Mutations in a minibinder against an NYN domain-containing protein

The binder covers a surface where a largely acidic helix lies beside several strands, on an NYN domain-containing protein from candidate division MSBL1. The target sequence, possibly a single domain of that protein, is: MKQSSDRLIVILDWRIDSEGKRLMKTINFFQFGNTYYFKHYFHSRELFEELRSYYDSYEYRFKVAEKDLKGVVEKLRSYNYEVNFVDEEKVSDYAVIIDKYEKHADLLKNAVDTMEIGDEKALVMKDKVSKEEALDLGREPDEVWTARL

The starting minibinder, 92 residues long, is: GSELAELARQLRPRITAYLRRRDPDLEQLVRFLMQRYIRAAESDSPELERIRQRVARSMREVKREHQPPEELFDLYRRVDAAGRAQAARLAQ

Folding the sequences together gives this model.
């Protein structure tokens, strides 16, 4: 594969704006204890193969132990990704509350984690763009939900 | 065309450059919303007011989290004023 600009086009072809500008992609790593979770669909076959061992096919997300964090982050940066770390106290910034009985399968593909209380479900979205899209169906967490998240 | 679109095109590169190294996730959100805002302005979309409100929410987050220079928000206020005017004309 040639220069990073070719990889960026392949990786981000659906993320190039209408003016043709190349966009850096940001991946949020959500920290739970000594483990980091992120959700991202890689269009680059080479990059996915390099990271495949971190993929959790049961939860449909990447799981990275702290000992592997530096190597994974460096690999992502070499493909022109930016990595952002989301601490546990910031999780509610990525959350959308929905009625759990409403159809929401399309939102789940972009959710890193979920929590159910009563008839409601919190979806922790993988990034703020995904949260913005989910707010078409749901709402911001209130203080009660924020305390639980 | 649209005064909103012209002002938003001035704002978008400034706010995204400001956010790029400060808050890349918020930068992506603001870029996403501003692109939709410009397109809605150019097409006189019935969604213009809803998009304006989402842009406003994102800019409140920018202000709360990062306290950007006043000049950046002066430009945003001009964008928002133009957006309110265009939305009002569309609502008749």
């Amino acid at each position: 594969m040639k220069q990073s600009s070719d990889r960026l086009i392949v990786i981000l072809d659906w993320r190039i704006d209408s003016e043709g500008k190349r966009l850096m992609k940001t991946i949020n790593f959500f920290q739970f204890g000594n483990t980091y979770y992120f959700k991202h669909y890689f269009h680059s076959r080479e990059l996915f193969e390099e990271l495949r061992s971190y993929y959790d096919s049961y939860e449909y997300r990447f799981k990275v132990a702290e000992k592997d964090l530096k190597g994974v982050v460096e690999k992502l940066r070499s493909y022109n990704y930016e990595v952002n770390f989301v601490d546990e106290e910031k999780v509610s910034d990525y959350a959308v509350i929905i009625d759990k009985y409403e159809k929401h399968a399309d939102l789940l593909k972009n959710a890193v984690d979920t929590m159910e209380i009563g008839d409601e479900k919190a979806l922790v979205m993988k990034d703020k763009v995904s949260k913005e899209e989910a707010l078409d169906l749901g709402r911001e967490p209130d203080e009660v939900w924020t305390a639980r998240l | 065309g649209s005064e909103l679109a012209e002002l938003a095109r001035q704002l978008r590169p400034r706010i995204t450059a400001y956010l790029r190294r400060r808050d890349p996730d918020l930068e992506q959100l603001v870029r996403f919303l501003m692109q939709r805002y410009i397109r809605a302005a150019e097409s006189d979309s019935p969604e213009l007011e809803r998009i304006r409100q989402r842009v406003a929410r994102s800019m409140r987050e920018v202000k709360r989290e990062h306290q950007p220079p006043e000049e950046l928000f002066d430009l945003y206020r001009r964008v928002d004023a133009a957006g309110r005017a265009q939305a009002a004309r569309l609502a008749q």

At the outset, the binder's second helix lays L29, F32 and L33 against the target helix that carries K128, V129, E132 and E133, while binder D25 forms hydrogen bonds alongside them. From the third helix, binder R54 makes salt bridges to target E132 and D136, binder R57 to target E140, and binder E61 to target K128.

Nothing here is measured in a laboratory: every structure is modelled, and every effect is judged from the computed interface. Each design is made from, and compared with, the best one so far, called the incumbent. Mutations always refer to the binder.

1. D25T+Q28Y is predicted to bind far worse than the starting design. In the incumbent, binder D25 hydrogen-bonds to target N28, Y94 and the backbone of K128, whereas binder Q28 only grazes target T26 and V129. The mutant has no reliable pose. Losing the carboxylate and adding a bulky ring are both plausible causes, and this design cannot separate them.

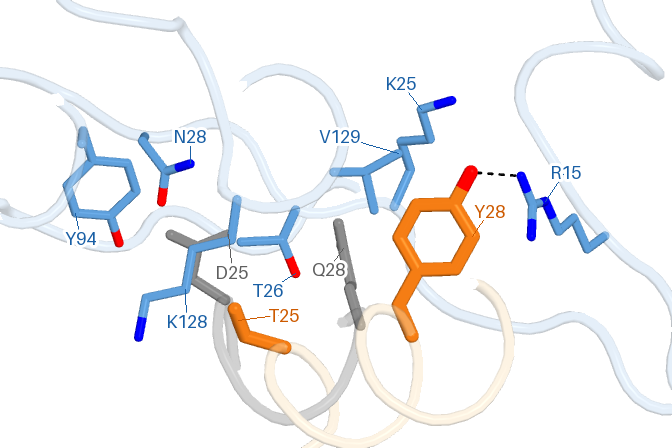
D25T+Q28Y near target T26, N28, Y94, K128 and V129, with old side chains in gray, new ones in orange and target residues in blue. In every panel, a dashed line is a polar contact in that particular model; the text counts only contacts that most of the models share.

2. D25K is predicted to be severely damaging. The model cannot place this binder with confidence, so no new contacts can be described. Lysine is a hydrogen-bond donor where aspartate is an acceptor, and it would bring a positive charge close to target K128; it probably cannot sustain the polar network at this end of helix 2.

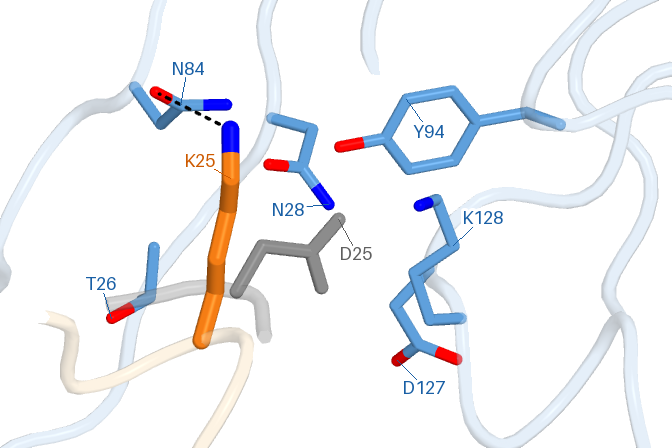
D25K with target T26, N28, Y94 and K128.

3. With E65R, in helix 3, the design is predicted to bind much worse. Binder E65 has no stable contact with the target, yet the arginine variant lacks a dependable pose. The contacts offer no explanation, although reversing a charge could act at a distance or disturb the binder's own fold.

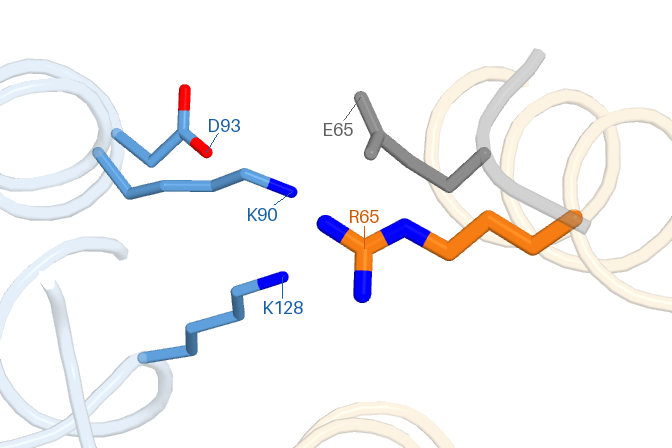
E65R with target K90, D93 and K128.

4. L33F is predicted to be highly damaging. Binder L33, in helix 2, rests against target E132, and with phenylalanine no trustworthy pose emerges. Both side chains are hydrophobic, which suggests a problem of size or shape: a rigid ring may not fit where the leucine does.

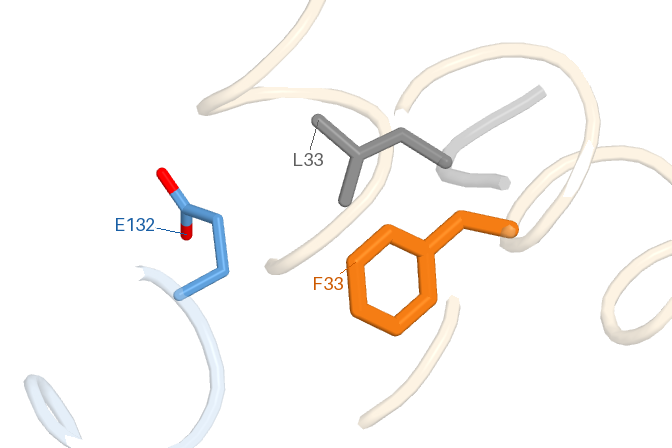
L33F beside target E132.

5. The pair Q28A+F32R is predicted to bind worse. Binder Q28 makes only marginal contact, but binder F32 lies across target V129, E132 and E133. Replacing that ring with a charged chain could sacrifice useful packing, though the mutant's pose is uncertain and neither mutation can be blamed from this design alone.

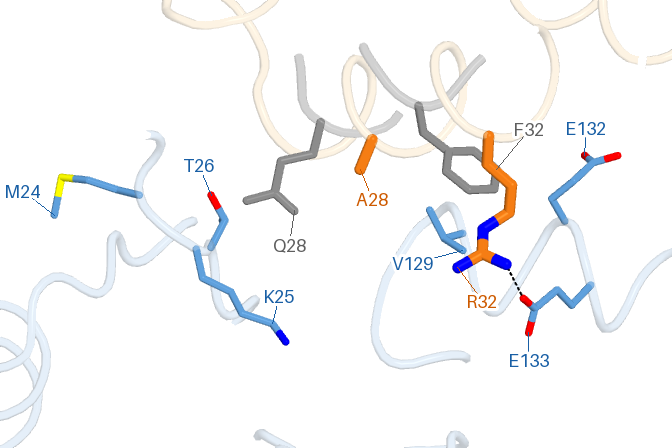
Q28A+F32R with target T26, V129, E132 and E133.

6. F32T by itself is predicted to be damaging. Where phenylalanine covers three target residues, threonine only brushes target V129. The binder shifts, its Q28 settles against V129, and its R57 loses the salt bridge to target E140. Threonine appears too small to cover the valine and the nonpolar stems of the two glutamates.

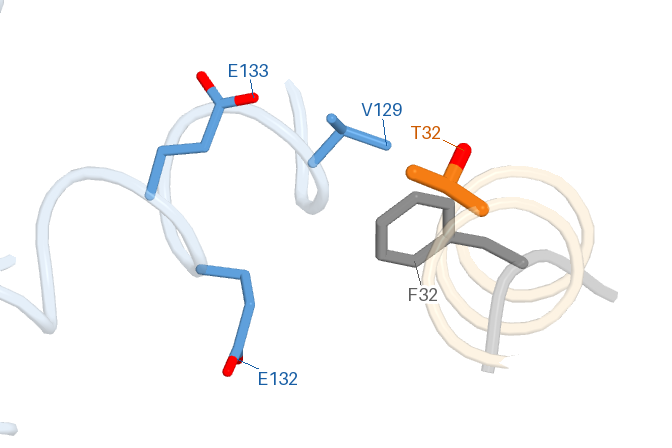
F32T with target V129, E132 and E133.

7. Y18F+R20W, in helix 1, is predicted to bind better. Neither original residue holds a steady contact, nor does the new F18, but binder W20 packs against target I16 and R22. The pose moves, giving binder E27 a salt bridge to R22 while also bringing binder R31 near that like charge. A broad indole suits both isoleucine and the flat end of arginine, so it may explain the gain, but the two mutations are not separated. Both are carried forward in the new incumbent.

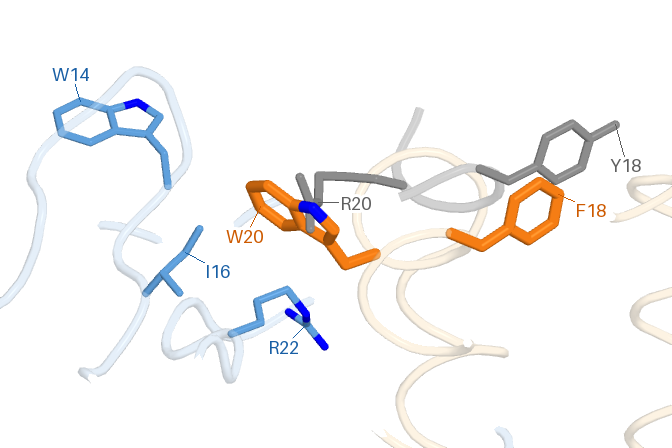
Y18F+R20W with target W14, I16 and R22.

8. P24G is predicted to be strongly advantageous. Binder P24, at the start of helix 2, packs against target T26, whereas glycine only skims target T26 and E82. The pose changes, and binder E27 and R54 lose their contacts with target R22 and L135, respectively. These losses do not account for a gain; perhaps removing the rigid ring lets the helix seat more favorably. This design becomes the incumbent.

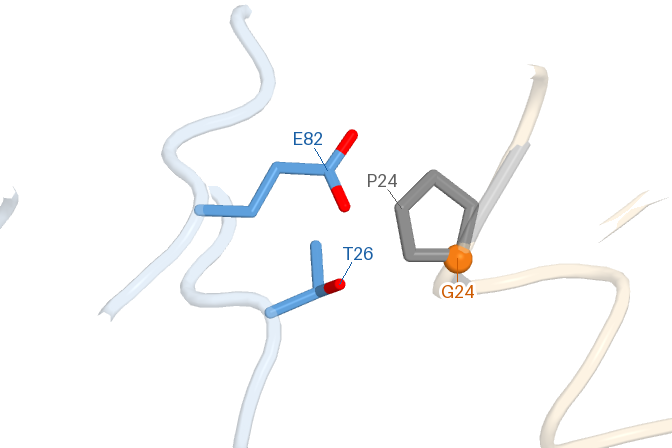
P24G near target T26 and E82, with the old binder laid onto the new pose.

9. The design carrying F32W is predicted to bind worse. Tryptophan covers the same target V129, E132 and E133 as phenylalanine. Binder L29 gains packing on V129, and binder R54 and R57 gain polar contacts with E132, but a salt bridge that binder R36 makes to target D136 in the incumbent disappears. The larger ring may rearrange its neighbors at a cost that the added contacts do not repay.

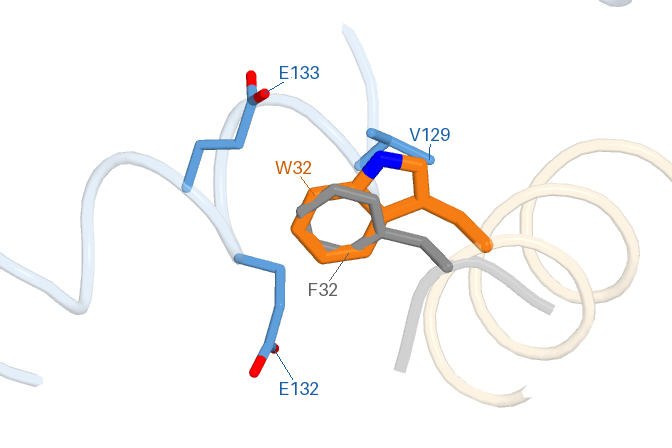
F32W with target V129, E132 and E133.

10. E65Q is predicted to be damaging. Neither side chain touches the target consistently, although the pose shifts, so direct contacts again leave the result unexplained. Glutamine keeps nearly the shape of glutamate without its charge. Together with E65R, this suggests that the negative charge matters, whether within the binder or through longer-range attraction to the target.

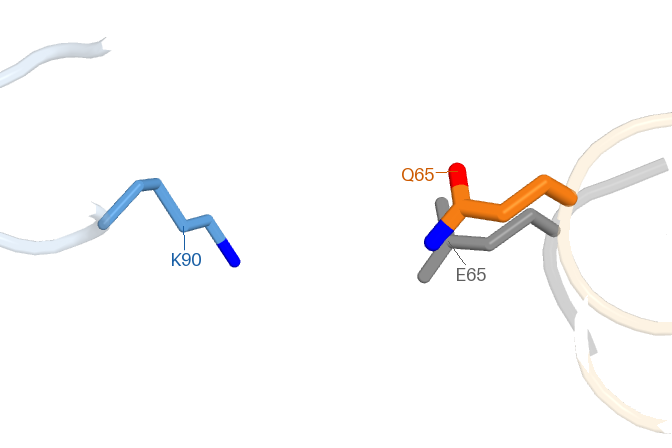
E65Q with target K90.

11. For R36Q, in helix 2, the prediction is worse binding. Arginine pairs with target D136, while the shorter, neutral glutamine finds no lasting partner. In the shifted pose, binder W20 meets target M24 and binder Q28 meets target T26, but binder F32 and L33 come off target E132 and binder R57 leaves target E140. The R36 salt bridge may therefore help hold the binder along the acidic helix.

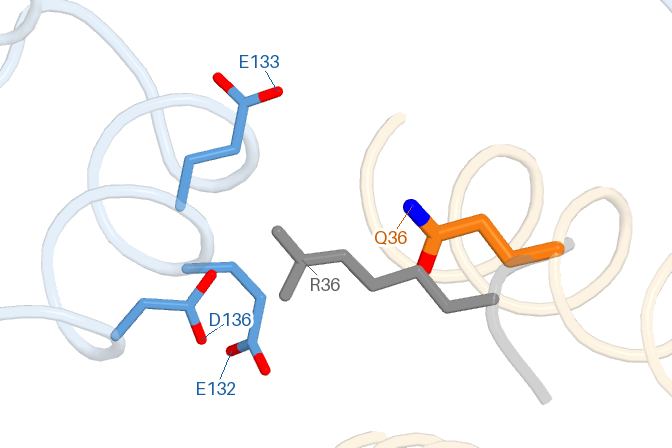
R36Q with target E132, E133 and D136.

12. F32R, now as a single mutation, is predicted to bind worse. The arginine trades packing on three target residues for a salt bridge to target E133. Binder D25, R36 and R54 also gain contacts, with target T26, E132 and L135, respectively. Even among these acids, charge pairing seems a poor substitute for a well-fitting phenyl ring.

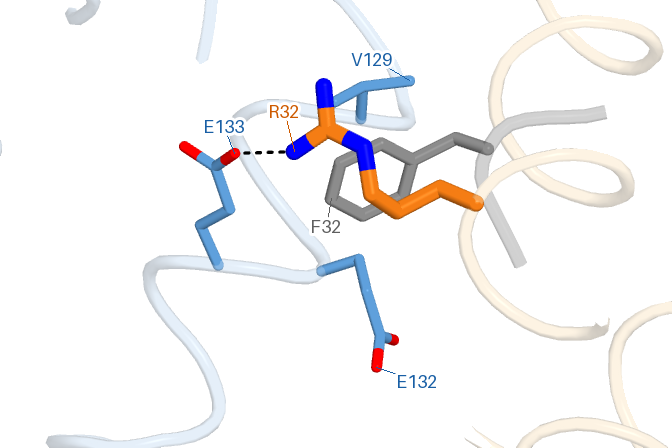
F32R with target V129, E132 and E133.

13. A17P is predicted to be tolerated, with binding about the same. This helix 1 position has no persistent target contact as either alanine or proline. Proline usually strains a helix, but any such cost is not evident at the modelled interface. The incumbent remains, with its alanine.

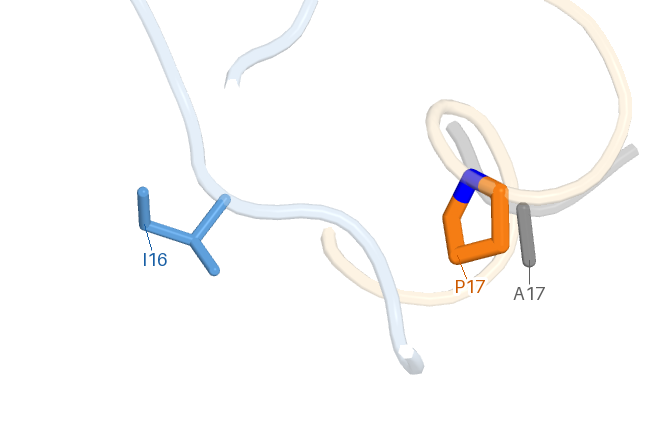
A17P with target I16.

14. Alone, D25T is predicted to bind far worse. Threonine still packs against target K128 but loses the hydrogen bonds to its backbone and to target N28 and Y94. The pose shifts, and binder W20 picks up target M24. A single hydroxyl apparently cannot replace the carboxylate, and this mutation could have been enough to cause the loss in design 1.

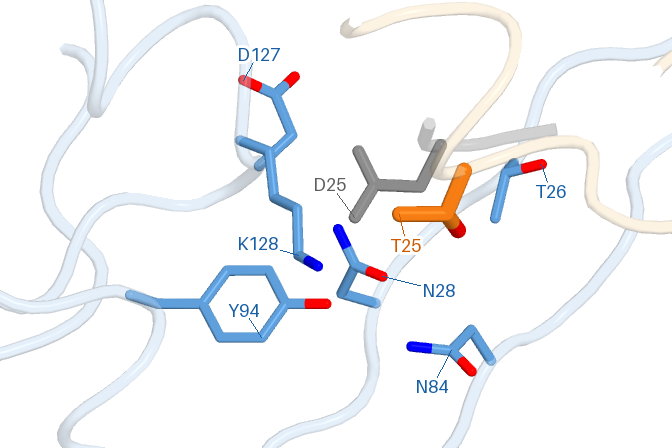
D25T with target T26, N28, Y94 and K128.

15. Q28A on its own is predicted to be advantageous. Binder Q28 lightly touches target M24, K25, T26 and V129; alanine retains only the slight contact with V129, and the backbone of binder G24 gains a hydrogen bond to target E82. Trimming a loosely engaged side chain may let helix 2 settle closer. The result also points to F32R as the likelier liability in design 5, although the background differs. Q28A joins the incumbent.

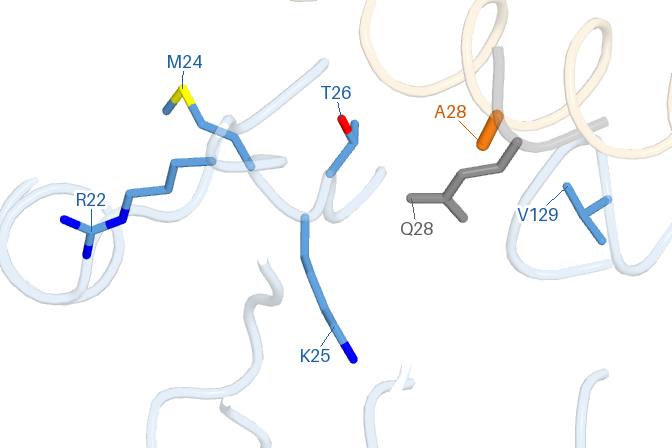
Q28A with target M24, K25, T26 and V129.

16. D25G is predicted to be very damaging. In this incumbent, binder D25 packs against target T26 and K128, bonds to T26 through its backbone, and keeps its hydrogen bonds to target N28, Y94 and the K128 backbone. Glycine is left with a faint touch on T26. As with lysine and threonine, the likely cause is the missing carboxylate.

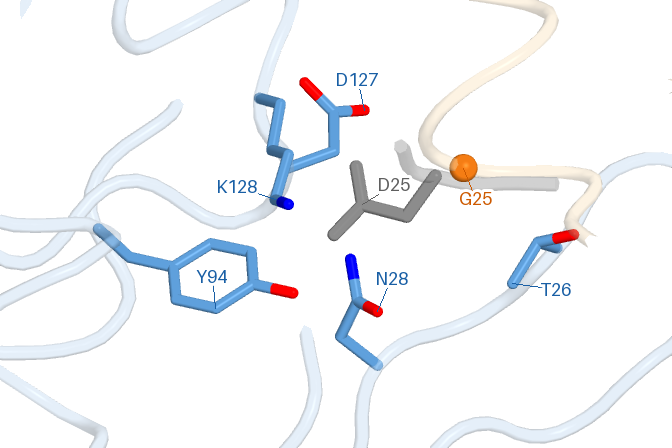
D25G with target T26, N28, Y94 and K128.

17. With L26K, in helix 2, the binder is predicted to bind worse. Leucine makes minimal contact with target K128, whereas lysine places a second positive charge beside it. The salt bridge from binder E61 to K128 is lost, as is the hydrogen bond from binder G24 to target E82. Repulsion between the lysines is a reasonable explanation.

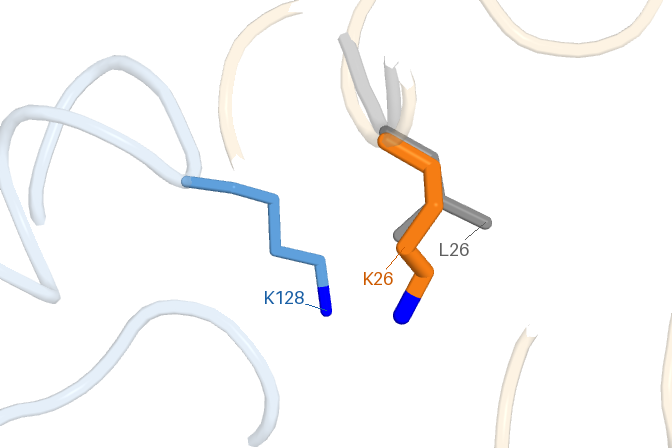
L26K beside target K128.

The best design overall is design 15, which carries Y18F+R20W+P24G+Q28A. It has a confidently modelled interface and is predicted to bind far better than the starting design. Its sequence is: GSELAELARQLRPRITAFLWRRDGDLEALVRFLMQRYIRAAESDSPELERIRQRVARSMREVKREHQPPEELFDLYRRVDAAGRAQAARLAQ

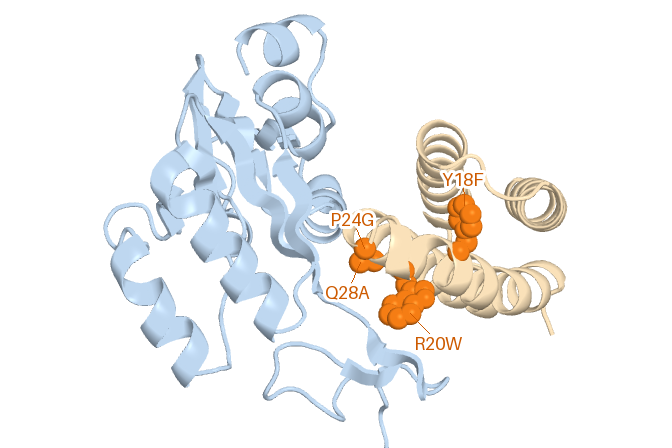
The final complex, with the target in pale blue, the binder in pale orange and side chains that differ from the start as orange spheres.

Against this target, the predictions favor a binder anchored by aspartate at position 25, hydrogen-bonded to target N28, Y94 and the K128 backbone; lysine, threonine and glycine all carry large predicted penalties. Nearby, they favor small residues, glycine at 24 and alanine at 28. Tryptophan at 20 packs on target R22, though its apparent benefit is not separated from that of Y18F.

Along the target's acidic helix, the modelled interface rests on binder L29, F32 and L33, bordered by salt bridges: binder R36 and R50 to target D136, binder R54 to target E132 and E140, binder R57 to E140, and binder E61 to target K128. Of these binder positions, only 32, 33 and 36 are mutated here. The predictions prefer phenylalanine at 32 over a smaller, larger or charged residue, leucine over phenylalanine at 33, and arginine over glutamine at 36. They also argue against a positive charge at 26, next to target K128, and against removing the acid at 65, even though it makes no steady contact.